The target is the phage tail protein from Roseburia.

Target sequence: MDYTVIINSRSYDLPKKTVSVMNKLDEVLKVDNLNIKARQKFEKLHEFVKDILGEANAKEILESDNLDEIDLSDLSITVLKINDAYNKPLNDYKMEKMRATLNSAQIDKINNLVHSATAMANLPGAANA

Starting minibinder: MKLSKEQIEEIYRETAELIEERFERREFLLFVYGGDREEFEAHFREVFRALEDFIEELFEENA

Here is the predicted structure of the unmutated complex.
Amino acid sequence: MDYTVIINSRSYDLPKKTVSVMNKLDEVLKVDNLNIKARQKFEKLHEFVKDILGEANAKEILESDNLDEIDLSDLSITVLKINDAYNKPLNDYKMEKMRATLNSAQIDKINNLVHSATAMANLPGAANA
Amino acid sequence: MKLSKEQIEEIYRETAELIEERFERREFLLFVYGGDREEFEAHFREVFRALEDFIEELFEENA
Repeated sequence: MDYTVIINSRSYDLPKKTVSVMNKLDEVLKVDNLNIKARQKFEKLHEFVKDILGEANAKEILESDNLDEIDLSDLSITVLKINDAYNKPLNDYKMEKMRATLNSAQIDKINNLVHSATAMANLPGAANA
Repeated sequence: MKLSKEQIEEIYRETAELIEERFERREFLLFVYGGDREEFEAHFREVFRALEDFIEELFEENA
């Protein structure tokens, strides 16, 4: 299966969803569990984005290859978008199965519940219907 | 057409899995944006409660 992520209205190819890739993703999603300094945590996020998208794509998306110049919210959102892209095919399959059974109002309600799960505060992925 | 008990239970299970996937990223969200862990987890409990209410409505509509 081919995976892509959309960032800033551009499509970027992702590597195959292997156990190795998913282990790297899981590690960065839990980066705060490491007993290291905050800068080192963001270095791990930056290395992950470069590893998954390639250095040229990462530089285009983050507008620099220097961590000291990169917006840390943009970096973190990029990680979240990569994660969402890897989950999307299975999530879409589950929604498609439910659409065979439920009407559009009921489906809208389910979508609202799922998206509201991350709607706390100023989270980038919140409530995107 | 009426939904069966099995269909409603499958809808519950699959929707809960979608919500749980978002809950699994909670450590990253707390790291990036801060916030109180207990408030964040209470929010997810509210979302699951809303799911249960929706599922109850499906059972009532198809009774």

All structures and binding changes here come from a model's prediction of each variant's interface, not from measurement.

Round 1 tries E17K/E27T, and with this pair the binder is predicted to bind far worse. Binder Glu17, on helix 1, forms a salt bridge with target Lys94, whereas Lys17 brings a like charge and hardly reaches it. Thr27 gives up faint contacts with target Leu29 and Asn33. The charge reversal is the likelier culprit, although the substitutions aren't tested separately.

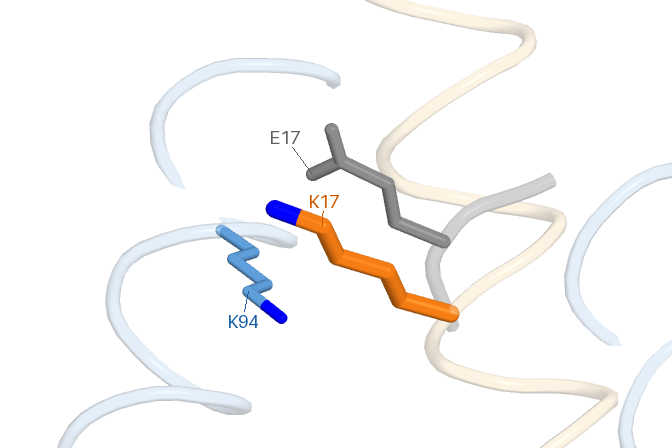
E17K beside target Lys94, with the old side chain in gray, the new one in orange and the target's residues in blue. These views use one predicted model apiece and draw its polar contacts as dashes; only those that persist from model to model count as bonds in the text.

Round 2 makes E14F in the starting sequence, and predicted binding is enhanced. Glu14, on helix 1, lies against target Lys94 and pairs with Lys97. Phe14 trades that salt bridge for packing against both lysines and Met98. Lysine has a long hydrocarbon stem, so this patch probably offers a ring more nonpolar surface than its charges suggest. E14F is carried forward into the parent sequence.

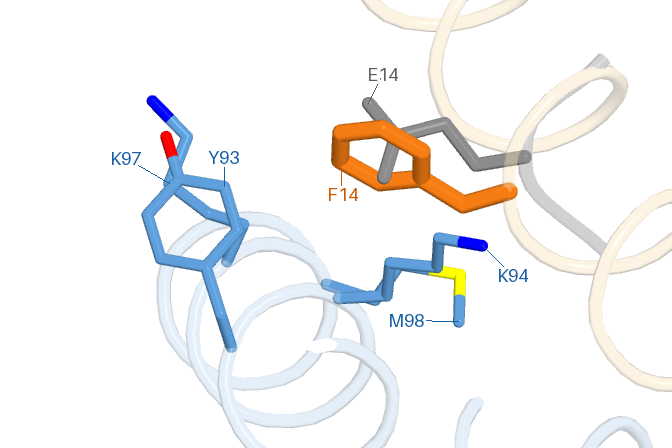
E14F among target Tyr93, Lys94, Lys97 and Met98.

In round 3, the prediction for I11T/Y33R places it above the parent sequence. At the end of helix 1, Tyr33 only grazes target Ile77, while Arg33 hydrogen bonds to the backbone of Met120 and rests against Leu123. The smaller Thr11 loses most of the packing Ile11 has with target Met98 and Leu102, but binder Leu3 settles onto target Thr101 and Leu102, and binder Leu58 onto Gln106. Either substitution could be responsible, and both join E14F in the parent sequence.

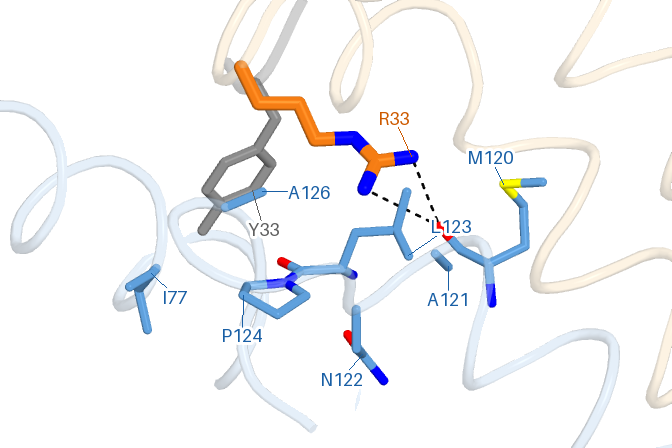
Y33R with target Ile77, Met120, Leu123 and their neighbors.

Round 4 is L3F/F40E, and the predicted outcome is a loss of affinity. In the binder's N-terminal loop, Phe3 meets target Thr101 and Leu102 just as leucine does. On helix 2, Glu40 largely loses the contact Phe40 makes with target Met120, and binder Arg33 loses its hydrogen bond to that residue. A carboxylate may suit this nonpolar spot poorly, but extra bulk at position 3 could also matter.

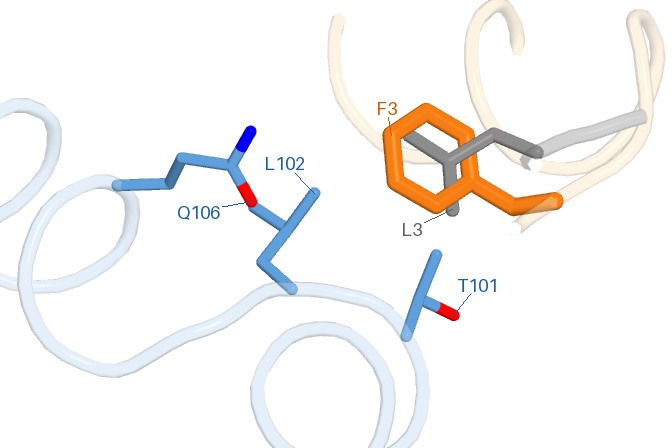
L3F near target Thr101, Leu102 and Gln106.

With E24Q in round 5, the binder is expected to bind equally well. Neither glutamate nor glutamine at this helix 1 position keeps a consistent contact with the target, which probably explains why removing the charge matters so little. The parent sequence keeps Glu24.

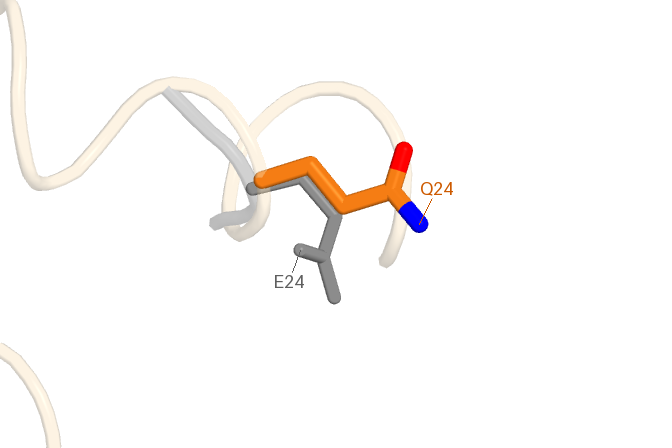
E24Q, with no target residue close enough to be drawn.

Round 6 introduces E27Q/F31Y, and modelled binding is diminished. Binder Phe31 sits among target Val31, Asp32, Lys41 and Phe42. Tyr31 keeps those contacts and adds a hydrogen bond to the backbone of target Ala38, while Gln27 drops a marginal contact with Asn33. Further away, the binder's Arg33 hydrogen bond disappears. Burying a hydroxyl may cost more than its new bond repays, but the contacts don't clearly explain the result or single out either substitution.

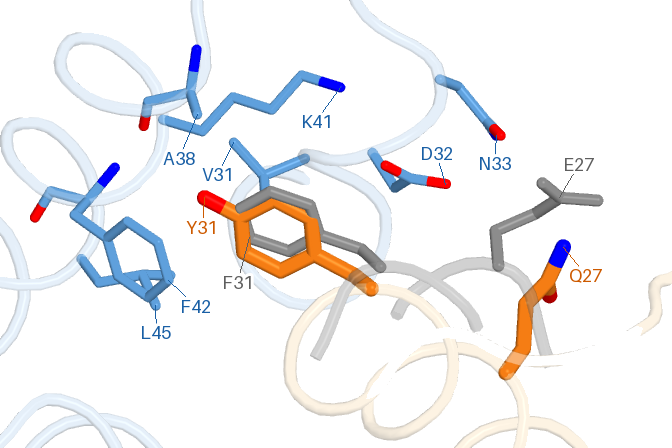
E27Q/F31Y with target Val31, Asp32, Asn33, Ala38, Lys41 and Phe42.

In round 7, the model places L29D level with the parent sequence. Leu29, on helix 1, lies against target Leu80 and Ala121, and Asp29 only brushes Leu80. Meanwhile, binder Val47 gains packing with target Ser116 and Ala117. That may compensate, or the leucine may simply contribute little. The substitution isn't kept.

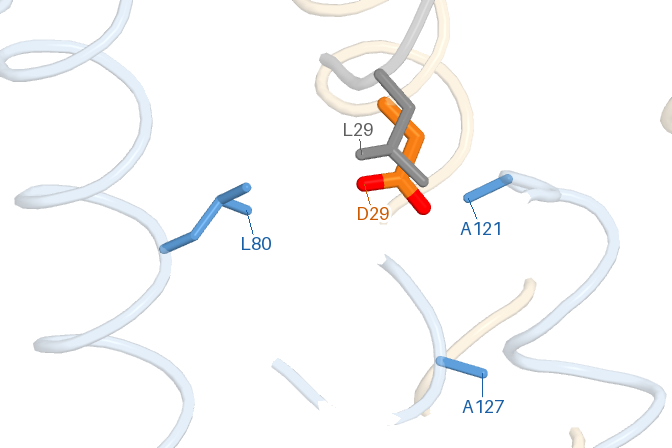
L29D near target Leu80, Ala121 and Ala127.

For R25Q in round 8, the prediction is essentially no change in affinity. The salt bridge from binder Arg25 to target Asp84 becomes a hydrogen bond, and Gln25 also leans on target Leu80, so a neutral polar partner seems sufficient. Binder Arg33 loses its contacts with Met120 and Leu123 here without an evident penalty, which is a reason not to blame other losses on its hydrogen bond alone. Arg25 stays.

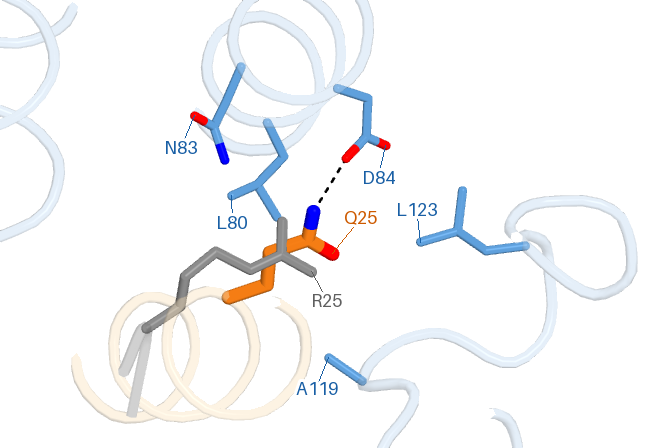
R25Q beside target Leu80, Asn83 and Asp84.

If F14W is made, as in round 9, the binder is predicted to bind about as well as before. Trp14 covers the same target residues as Phe14, namely Lys94, Lys97 and Met98, while binder Glu17 stops packing against Lys94. The patch appears to accept either aromatic side chain, with no reward for the larger one, and Phe14 is retained.

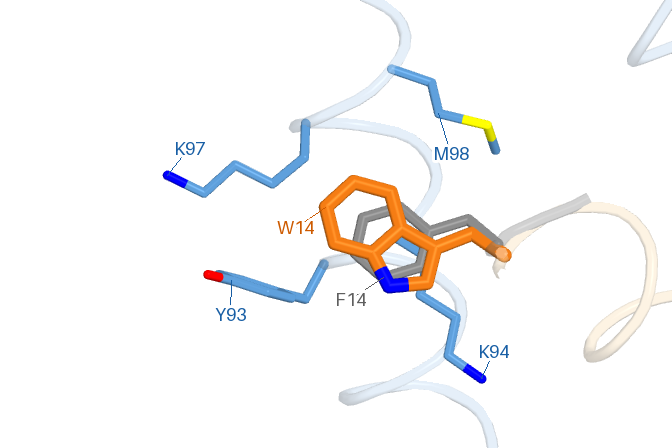
F14W among target Tyr93, Lys94, Lys97 and Met98.

Round 10 tests L58F, and computed binding weakens. Leu58, near the end of helix 2, rests against target Gln106, which the phenylalanine scarcely contacts. Binder Leu3 also comes away from target Thr101 and Leu102. A rigid ring may fit poorly where the two ends of the binder meet the target, so being hydrophobic doesn't appear to be enough here.

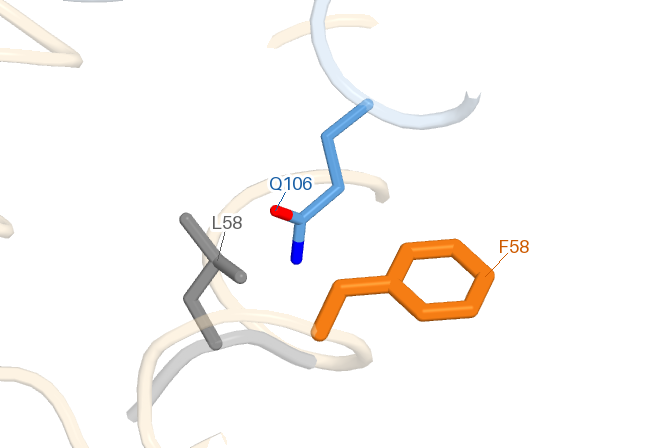
L58F next to target Gln106.

In round 11, F40L/R49K is modelled as level with the parent sequence and isn't adopted. Both sites are on helix 2, and position 49 has no lasting target contact with either side chain. Leu40 keeps only a glancing contact with target Met120, much as Glu40 does in round 4. Reduced Met120 packing is therefore unlikely to explain that earlier loss by itself, leaving the added charge or L3F as better candidates.

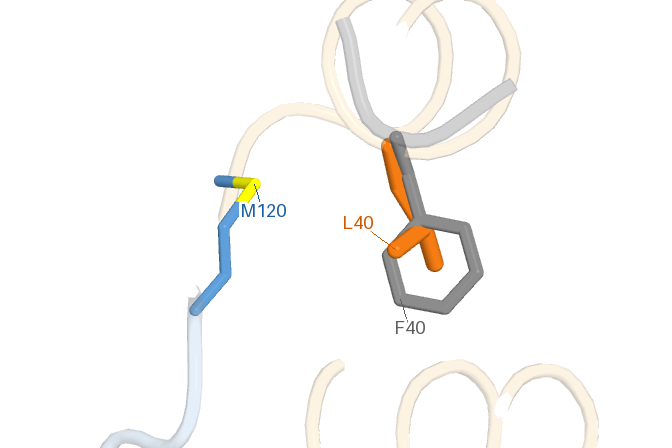
F40L next to target Met120.

Round 12 is E17L/V47Y, with a predicted loss of affinity. Leu17 still lies against target Lys94 but cannot form the salt bridge. On helix 2, Val47 only skims target Leu113, Ser116 and Ala117. Tyr47 packs against them and hydrogen bonds to the Ser116 backbone, but binder His43 loses its own bond to that backbone, so the gain may be just an exchange. As in round 1, removing Glu17 accompanies a decline, which suggests the salt bridge matters without isolating it.

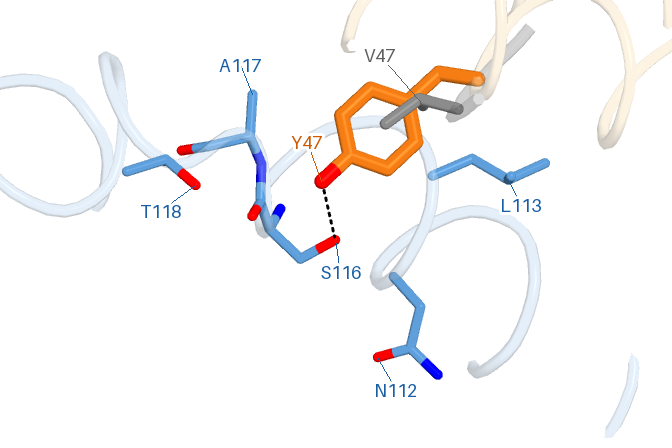
V47Y with target Leu113, Ser116, Ala117 and their neighbors.

With A50L in round 13, the binder is expected to hold the target about equally well. Ala50, on helix 2, hardly reaches target Leu113, and the longer leucine makes proper contact. Binder Leu51 already packs against that residue, so perhaps there is little left to gain. The parent sequence is unchanged.

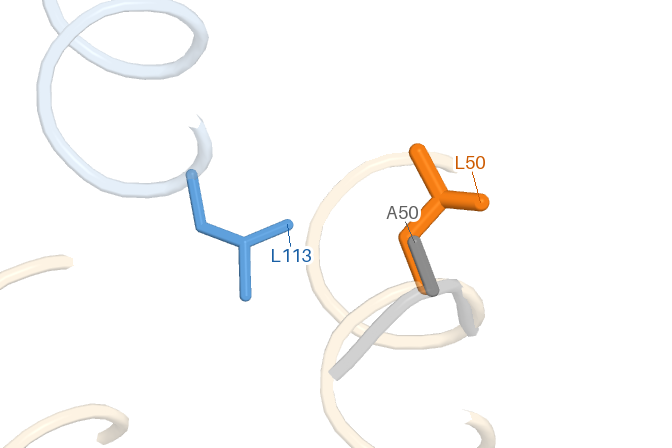
A50L next to target Leu113.

Round 14 makes R25K, and predicted binding is preserved. Binder Lys25 maintains the salt bridge with target Asp84 and adds packing against Leu80. Arginine, glutamine and lysine all perform similarly, which suggests that a fairly long hydrogen bond donor is enough at this position. Arg25 again stays.

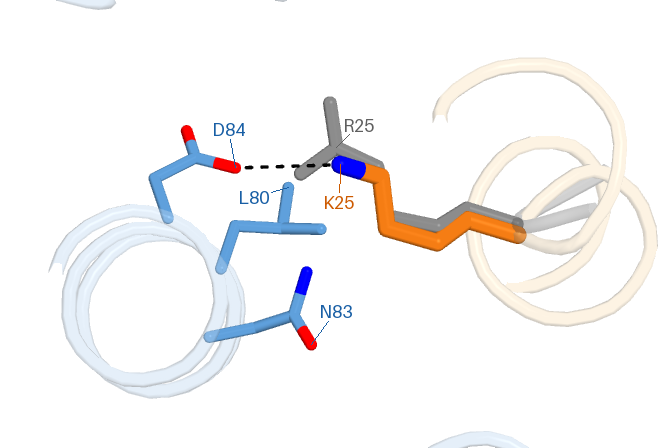
R25K beside target Leu80, Asn83 and Asp84.

In round 15, the prediction puts I19W below the parent sequence. Ile19, midway along helix 1, nestles against target Val114 and Ala117, whereas Trp19 finds no stable target contact. Binder Thr15 and Arg22 pick up some packing, but Leu3 loses target Leu102 and Leu58 loses Gln106. The indole is probably too large for the space, and accommodating it may shift the binder.

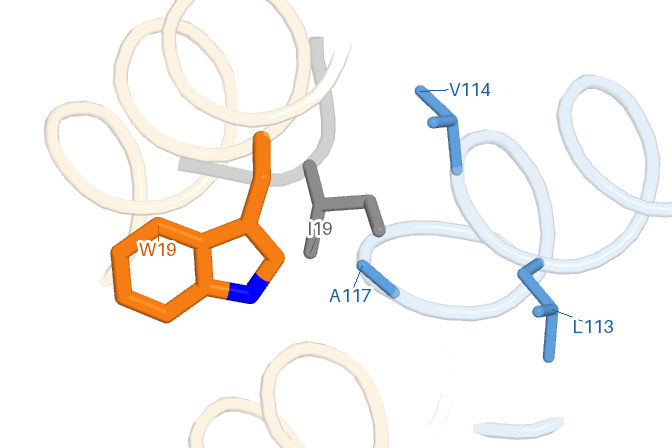
I19W near target Leu113, Val114 and Ala117.

For L18D/L58N in round 16, the predicted outcome is a large loss of affinity. Leu18, on helix 1, fits among target Asn91, Lys94, Met95 and Val114, and Asp18 retains only Val114. Asn58 loses most of the leucine's contact with target Gln106. Placing a short, charged side chain in a largely nonpolar site is plausibly the main cost, but round 10 shows that position 58 is sensitive too, so both may contribute.

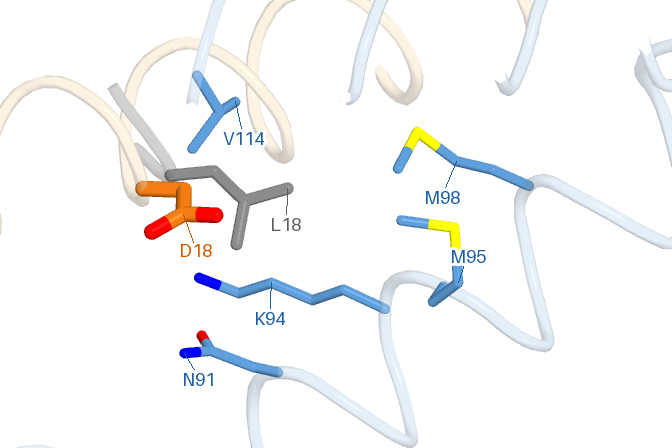
L18D among target Asn91, Lys94, Met95, Met98 and Val114.

The best design overall is the parent sequence established in round 3, carrying I11T/E14F/Y33R. It is predicted to bind better than the starting design, with a confidently modelled interface.

Final sequence: MKLSKEQIEETYRFTAELIEERFERREFLLFVRGGDREEFEAHFREVFRALEDFIEELFEENA

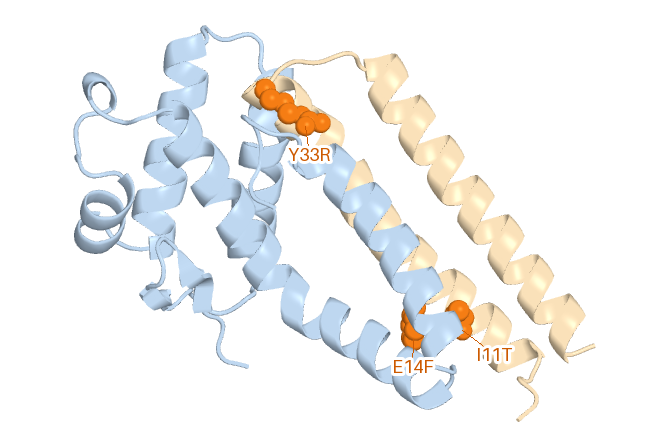
The whole final complex, with the target in pale blue, the binder in pale orange and the side chains that differ from the start as orange spheres.

For this target, the predictions favor a binder with well-fitted nonpolar side chains along helix 1, supported by helix 2. The clearest preference is for an aromatic residue at binder position 14, against target Lys94, Lys97 and Met98. They also favor keeping Ile19 against target Val114 and Ala117, Leu58 against Gln106 and, on evidence from a paired substitution, Leu18 against Met95 and Val114. Thr11 and Arg33 are favored as a pair. Binder Phe28 and Phe31 cover the patch around target Leu29, Phe42 and Leu80, while binder Leu51 and Phe54 lie along target Gln106 to Leu113, though of these only Phe31 is ever varied.

Among the binder's polar positions, the predictions point to a glutamate at 17 facing target Lys94, and accept arginine, lysine or glutamine at 25 facing Asp84. Positions 24, 29, 49 and 50 tolerate the substitutions tried, and position 40 accepts leucine. The changes to avoid are bulky rings at 19 and 58 and, less certainly, acidic residues at 18 or 40, tyrosine at 31 or 47, and loss of the Glu17 salt bridge.